Designing a minibinder against Chromosome 3 open reading frame 38

The target was Chromosome 3 open reading frame 38 from Boreoeutheria, or possibly one domain of it.

Target sequence: MSGLSSSEMEGCRNLLGLLDNDEIMALCDTVTNRLVQPEDRQDAVRAILVYSQSAEELLRRRKVHREVIFKYLATQGIIIPPATEKHNLIQHAKDYWQKQPQLKLKETPEPVTKTEDIQLFQQEETSKATKRKNVSDISCR

Starting binder sequence: QKEPSEEFMIEIYKAIKELLKEKPKPKEIIKRLNKRMGPKAPPNESGYIRLRGPPKKGKPYRYVITVDKNGRFRIKEVEAQ

Predicted starting complex, target first:
């Protein structure tokens, strides 16, 4: 195949958001055969998404752990038995993206799981703005 | 106004990915990028993409792909260290 569709690209981008920086950089090196030197995390993710031959190829890589896929699906409200093998989780993700014509469903995530990893992720909103501390260095810091 | 969009960055990577399957030389990389995406590219002297290049004189080098003030892609080789 010919790479990721728009839905797959967006979905994989969100899934990769669950990896830390070291994992992303290592994955980028693997996917691009160490050819791309990404400028930052966002750039590395772009390279990963573009250099992957398919969503399945990307999700099958060892650096994309089963737990990451499972957690991603949970964040999308897709509840799957905890013991489901990685291959089946990958299929669920692919099916989900195939039904997702273009974008973010107003995400009313009422996943049964309030996974603490996701709650630990709450600072994600902060990282979007606060690391730019510069601008809003106004308020309290 | 000519801020690079996510779609623009994705297209640069796509163009380069296709070229690298053929082991293109820097001149071919730039020719393809300019044909596909120039001369409307937002200027960026620091560079949009960095690639590992072949070593020269036993030292590691990299390619830095930039866009000049005319919106045209350029490539320079920089020692990686």
């Amino acid at each position: 195949m010919s790479g990721l569709s728009s839905s797959e690209m967006e979905g994989c981008r969100n899934l990769l958001g669950l990896l830390d920086n070291d994992e992303i950089m290592a994955l980028c090196d693997t996917v691009t055969n160490r050819l791309v030197q990404p400028e930052d995390r966002q750039d590395a993710v772009r390279a990963i998404l573009v250099y992957s031959q398919s969503a399945e190829e990307l999700l099958r890589r060892r650096k994309v752990h089963r737990e990451v896929i499972f957690k991603y699906l949970a964040t999308q409200g897709i509840i799957i038995p905890p013991a489901t093998e990685k291959h089946n989780l990958i299929q669920h993700a692919k099916d989900y993206w195939q039904k997702q014509p273009q974008l973010k469903l107003k995400e009313t995530p009422e996943p049964v799981t309030k996974t603490e990893d996701i709650q630990l992720f709450q600072q994600e909103e902060t990282s979007k703005a606060t690391k730019r501390k510069n601008v809003s260095d106004i308020s309290c810091r | 106004q000519k801020e690079p969009s996510e779609e623009f960055m994705i297209e640069i990577y796509k163009a380069i990915k296709e070229l690298l399957k053929e082991k293109p030389k820097p001149k071919e990389i730039i020719k393809r990028l300019n044909k596909r995406m120039g001369p409307k590219a937002p200027p960026n002297e620091s560079g949009y993409i960095r690639l590992r290049g072949p070593p020269k004189k036993g030292k590691p080098y990299r390619y830095v792909i930039t866009v000049d003030k005319n919106g045209r892609f350029r490539i320079k080789e920089v020692e990686a260290q």

All structures and binding outcomes here were computed predictions, with no measured affinities behind them.

1. K17I lowered predicted affinity, so the starting design remained the running best. On the binder's first helix, K17 had rested against target V50 and Y51 and hydrogen-bonded to the V50 backbone. Isoleucine kept the packing, but its side chain could not donate a hydrogen bond, which probably accounted for part of the loss.

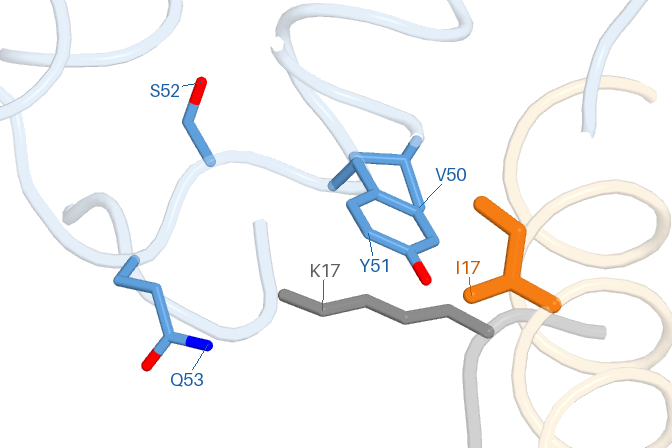
K17I beside target V50, Y51, S52 and Q53, with the old side chain gray, the new one orange and target residues blue. Throughout, dashed lines are the polar contacts of just the one model drawn; the text goes by what most predictions agree on, which may be fewer bonds.

2. Y48F/R50K/L51H was predicted to be strongly deleterious. On the binder's first strand, R50 had paired its backbone with target Q37 and formed a salt bridge with target E39, while L51 lay against target V36. Binder Y48, in a loop, only grazed target D43. The design could not be placed reliably on the target, and no single edit could be blamed.

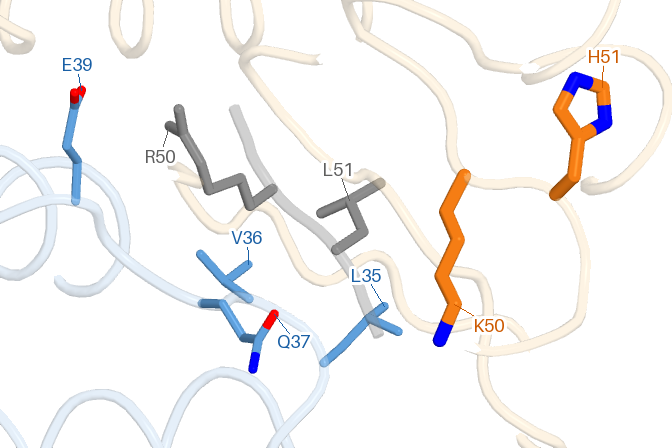
R50K and L51H overlaid on the earlier pose, with target L35, V36, Q37 and E39.

3. R62K was predicted to be neutral and was not kept. The arginine, on the binder's second strand, had only brushed target Q37. Lysine kept the positive charge and packed against that residue, apparently to little effect.

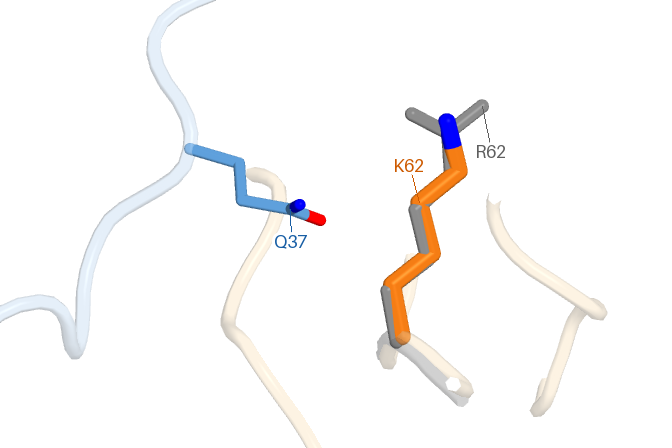
R62K near target Q37, with the old binder overlaid on the new pose.

4. With R52I, predicted affinity fell. This first-strand position retained its backbone pairing with target L35 and its packing against target L35 and Q37. However, the arginine's hydrogen bond to the backbone of target R34 disappeared, as did the packing of binder R50 against target Q37. As at position 17, a long hydrogen-bond donor seemed to suit the target backbone better than a branched hydrocarbon.

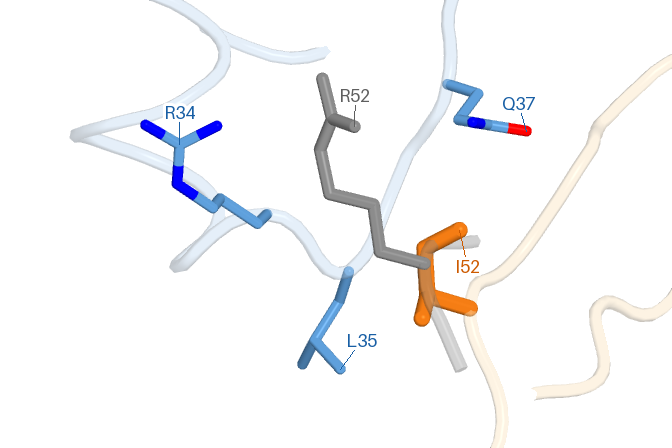
R52I with target R34, L35 and Q37.

5. E6V/I10V/Y13E was predicted to diminish binding greatly. All three positions lay on the first helix, where E6 had formed salt bridges with target R13 and R46, and I10 had touched target M9, R46 and V50. Binder Y13 had nestled among target V36, D43, R46, A47 and V50, hydrogen-bonding to D43. No dependable pose emerged, plausibly because charge pairing and packing were disturbed together.

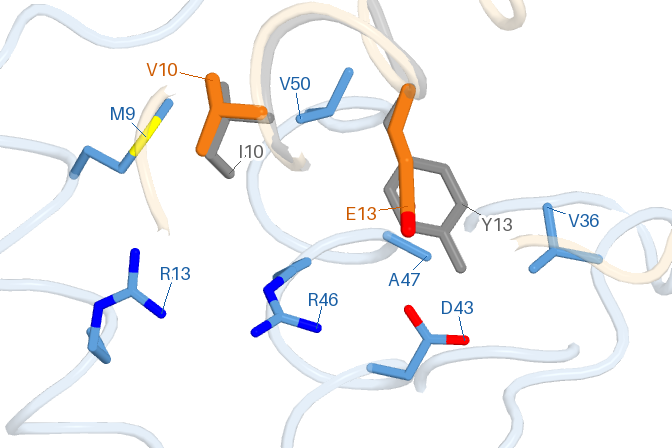
Y13E and I10V superimposed on the earlier pose, with target M9, R13, V36, D43, R46, A47 and V50.

6. Y13R was predicted to be harmful, and the binder's placement became uncertain. Arginine could in principle have paired with target D43, but it probably made a poor substitute for an aromatic ring lying across target V36, A47 and V50.

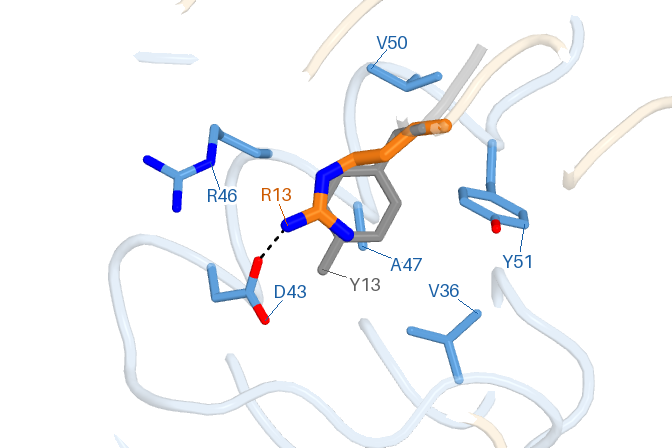
Y13R among target V36, D43, R46, A47, V50 and Y51.

7. Predicted affinity dropped with Y48W. Both the old and new loop residues made only glancing contact with target D43, so the larger ring added nothing there. Binder I10 lost its packing against target M9, but the contacts offered no clear explanation.

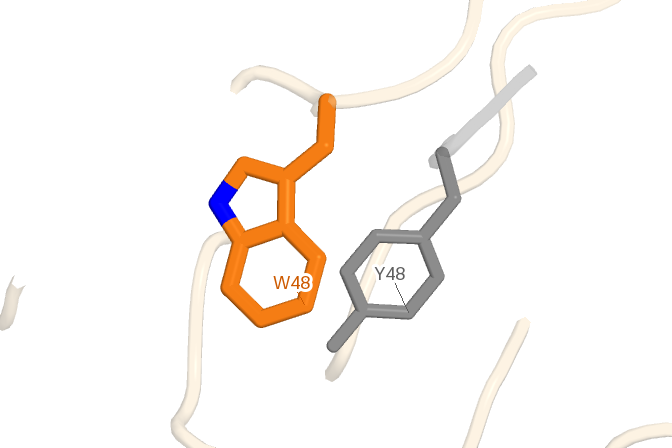
Y48W, with no target residue near enough to be drawn.

8. E6A/R50A/L51A sent predicted affinity down sharply and left no trustworthy pose. Alanine could neither reproduce the salt bridges to target R13, R46 and E39 nor match leucine's bulk against target V36. Because helix and strand were trimmed together, their shares of the loss could not be separated.

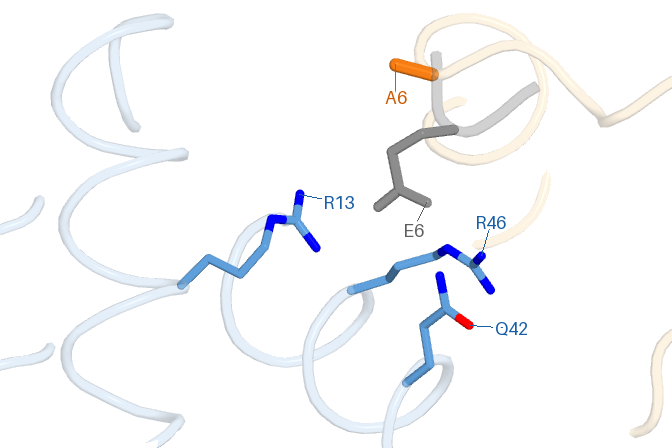
E6A overlaid on the earlier pose, near target R13, Q42 and R46.

9. K14H was predicted to be deleterious. Histidine at this first-helix position still leaned on target V50, as lysine had. The contact between binder I10 and target M9 was again lost, but the cause of the decline remained unclear.

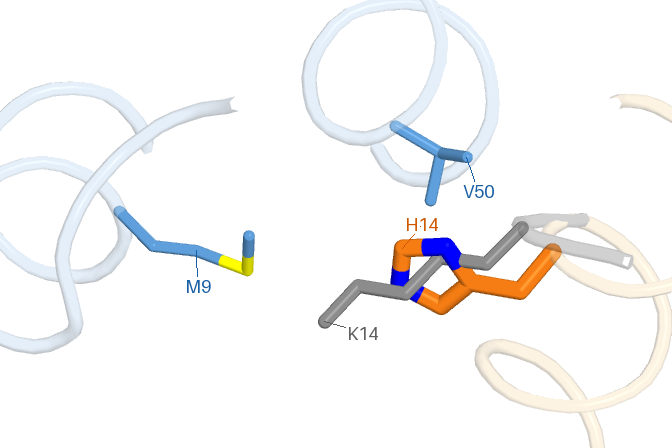
K14H beside target M9 and V50.

10. I16R was predicted to be very harmful. The isoleucine, on the first helix, had scarcely reached target Y51, yet its replacement left the complex without a reliable arrangement. Direct contacts did not explain this; a long, charged side chain may have disturbed the binder's own packing.

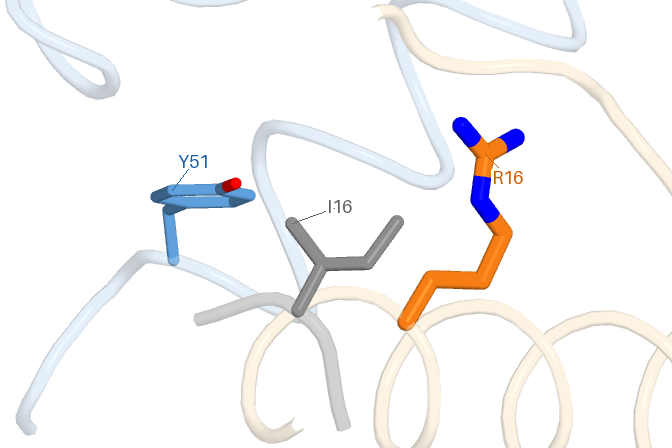
I16R near target Y51.

11. I10Y was predicted to diminish binding. Isoleucine had fitted against target M9, R46 and V50, whereas the tyrosine design could not be positioned with confidence. The larger, more polar ring may have been hard to accommodate in that space.

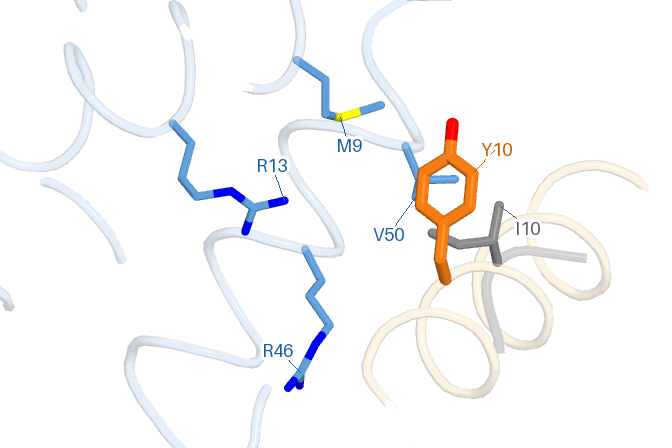
I10Y with target M9, R13, R46 and V50.

12. Predicted affinity fell steeply with E6K. The glutamate had paired with target R13 and R46, and lysine would have presented a positive charge to those same arginines. No convincing pose was found, and repulsion in place of attraction was the likely reason.

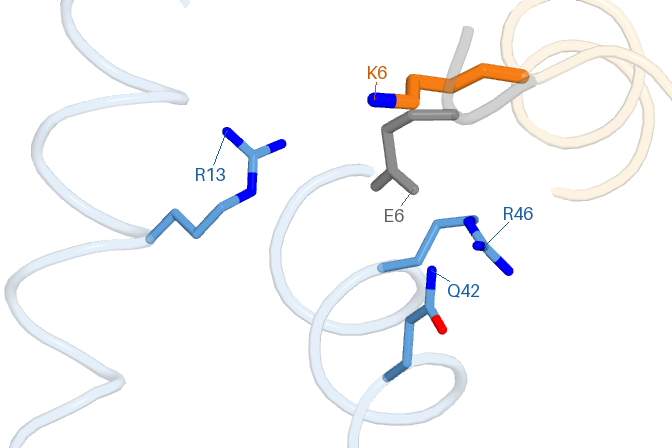
E6K near target R13, Q42 and R46.

13. K17R was predicted to boost binding, and this design became the running best. Unlike the earlier isoleucine, arginine preserved the hydrogen bond to the target V50 backbone as well as the packing against target V50 and Y51. Elsewhere, binder R52 gained a salt bridge with target D29, which may have contributed. Binder I10 lost touch with target M9 here too, suggesting that this contact was dispensable.

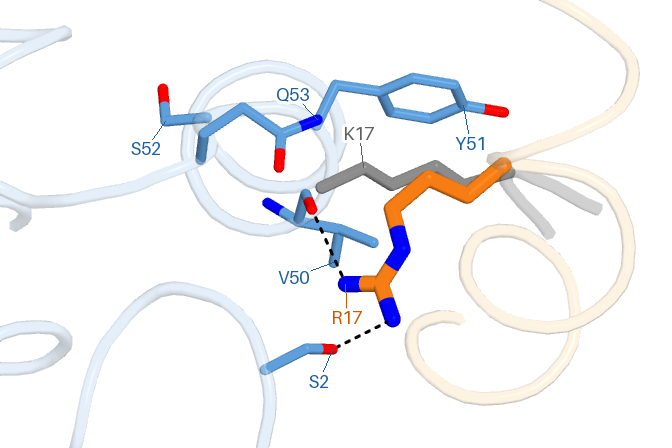
K17R beside target S2, V50, Y51, S52 and Q53.

14. R17S/K23I/L51V was predicted to be highly deleterious relative to the new running best, and its pose was unresolved. Serine was probably too short to reach the target V50 backbone, and valine offered less bulk to target V36. Binder K23, in a loop, had only skimmed target N33 and L35. Any of the edits could have contributed.

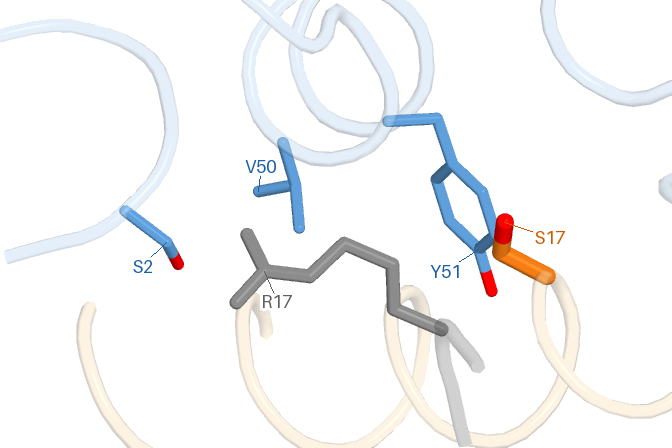
R17S superimposed on the earlier pose, with target S2, V50 and Y51.

15. R50Q lowered predicted affinity, leaving the running best unchanged. Glutamine maintained the backbone pairing with target Q37 but no longer packed against it, and the salt bridge with target E39 became a hydrogen bond. In this pose, arginine's charge and reach appeared to matter.

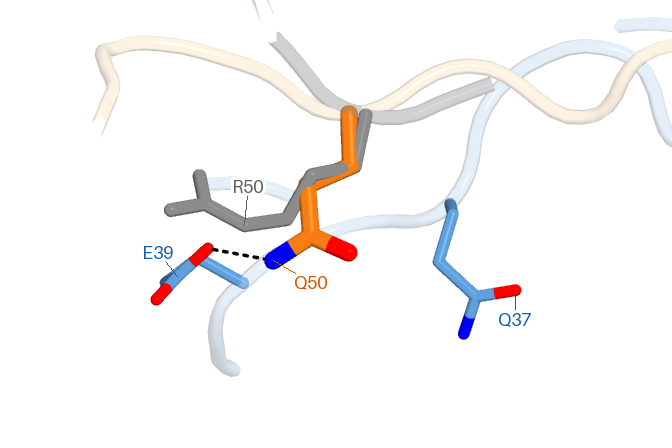
R50Q with target Q37 and E39.

16. Predicted affinity rose with L20K/P24L/R50Q, and all three edits joined K17R in the running best. On the first helix, K20 kept leucine's contact with target L35 but not with target Y51. Loop position 24 made no lasting target contact before or after, and Q50 now made none either. The binder had shifted: its I16 packed against target L35, its Y13 gained a backbone hydrogen bond with target Y51, and R72 on its third strand formed a salt bridge with target D29. In exchange, binder E6 lost its bridge to target R13, R17 its packing against target V50, and L51 its contact with target V36. Since R50Q alone had been predicted to be harmful, the gain presumably required one or both of the other edits, perhaps acting through the shift.

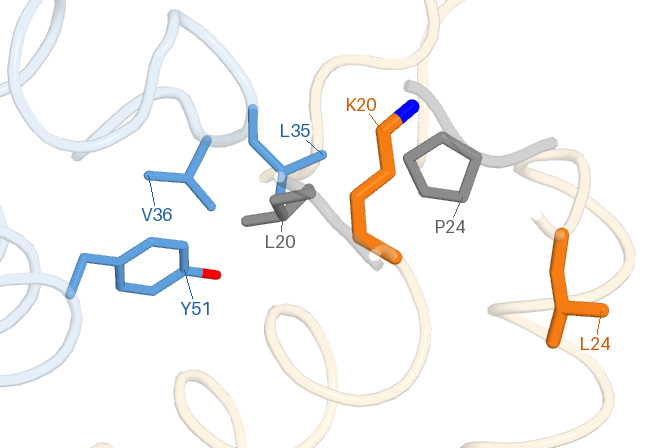
L20K and P24L with target L35, V36 and Y51.

17. E6P/R72M/F73Y was predicted to diminish binding severely, gave no credible pose and was not kept. Proline removed the charge that had paired with target R46 and may have strained the helix. Methionine could not replace the salt bridge from R72 to target D29, or its hydrogen bonds to target Q37 and the V36 backbone. Neighboring F73 had packed against target L35 and paired its backbone with target L35 and Q37, and tyrosine added a hydroxyl to that ring. The individual effects were not isolated.

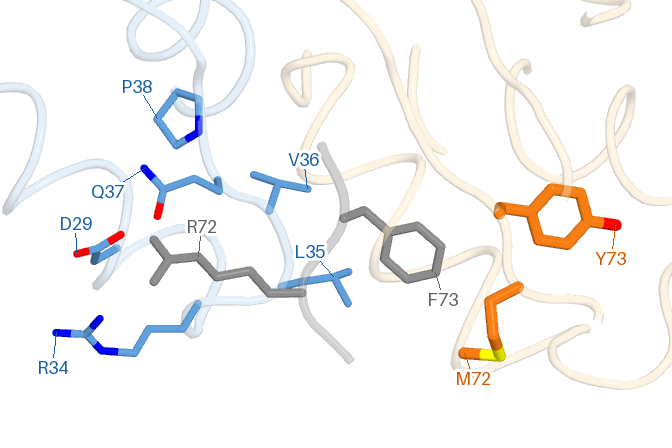
R72M and F73Y overlaid on the earlier pose, with target D29, R34, L35, V36, Q37 and P38.

The overall best was design 16, which carried K17R/L20K/P24L/R50Q. Its predicted affinity was far above that of the starting design, and its interface was modelled with confidence.

Final binder sequence: QKEPSEEFMIEIYKAIRELKKEKLKPKEIIKRLNKRMGPKAPPNESGYIQLRGPPKKGKPYRYVITVDKNGRFRIKEVEAQ

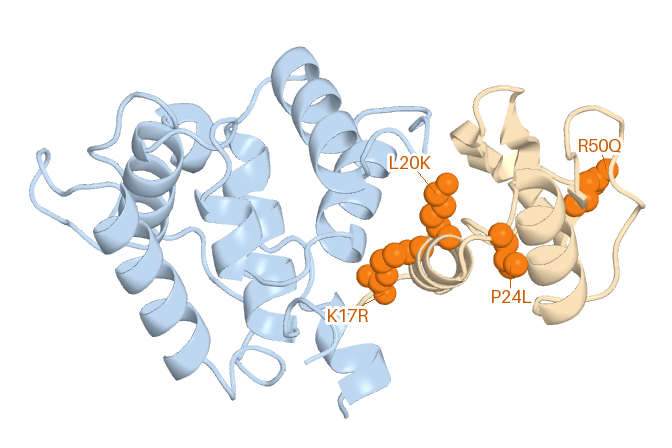
The whole final complex, with the target pale blue, the binder pale orange and side chains that differ from the start as orange spheres.

The predictions favored a binder helix laid along the target helix from D43 to Y51. Its preferred side chains were an acid at position 6 facing target R46, a compact hydrophobic residue at 10, tyrosine at 13 to pack broadly and hydrogen-bond to target D43, and a long donor at 17, with arginine the best tried, for the target V50 backbone. Binder M9 added packing against target R46, while binder I16 and K20 covered target L35.

They also favored a strand paired with the backbone of the target loop at L35 and Q37. In the final pose, binder F73 supplied that pairing, R72 reached target D29, and R74 and K76 lay against target Q37 and E39, although none of these was tested singly. The predictions argued against a positive charge at binder positions 6, 13 or 16, tyrosine at 10, histidine at 14, tryptophan at 48, and hydrophobic replacements for side chains that donated hydrogen bonds to the target backbone.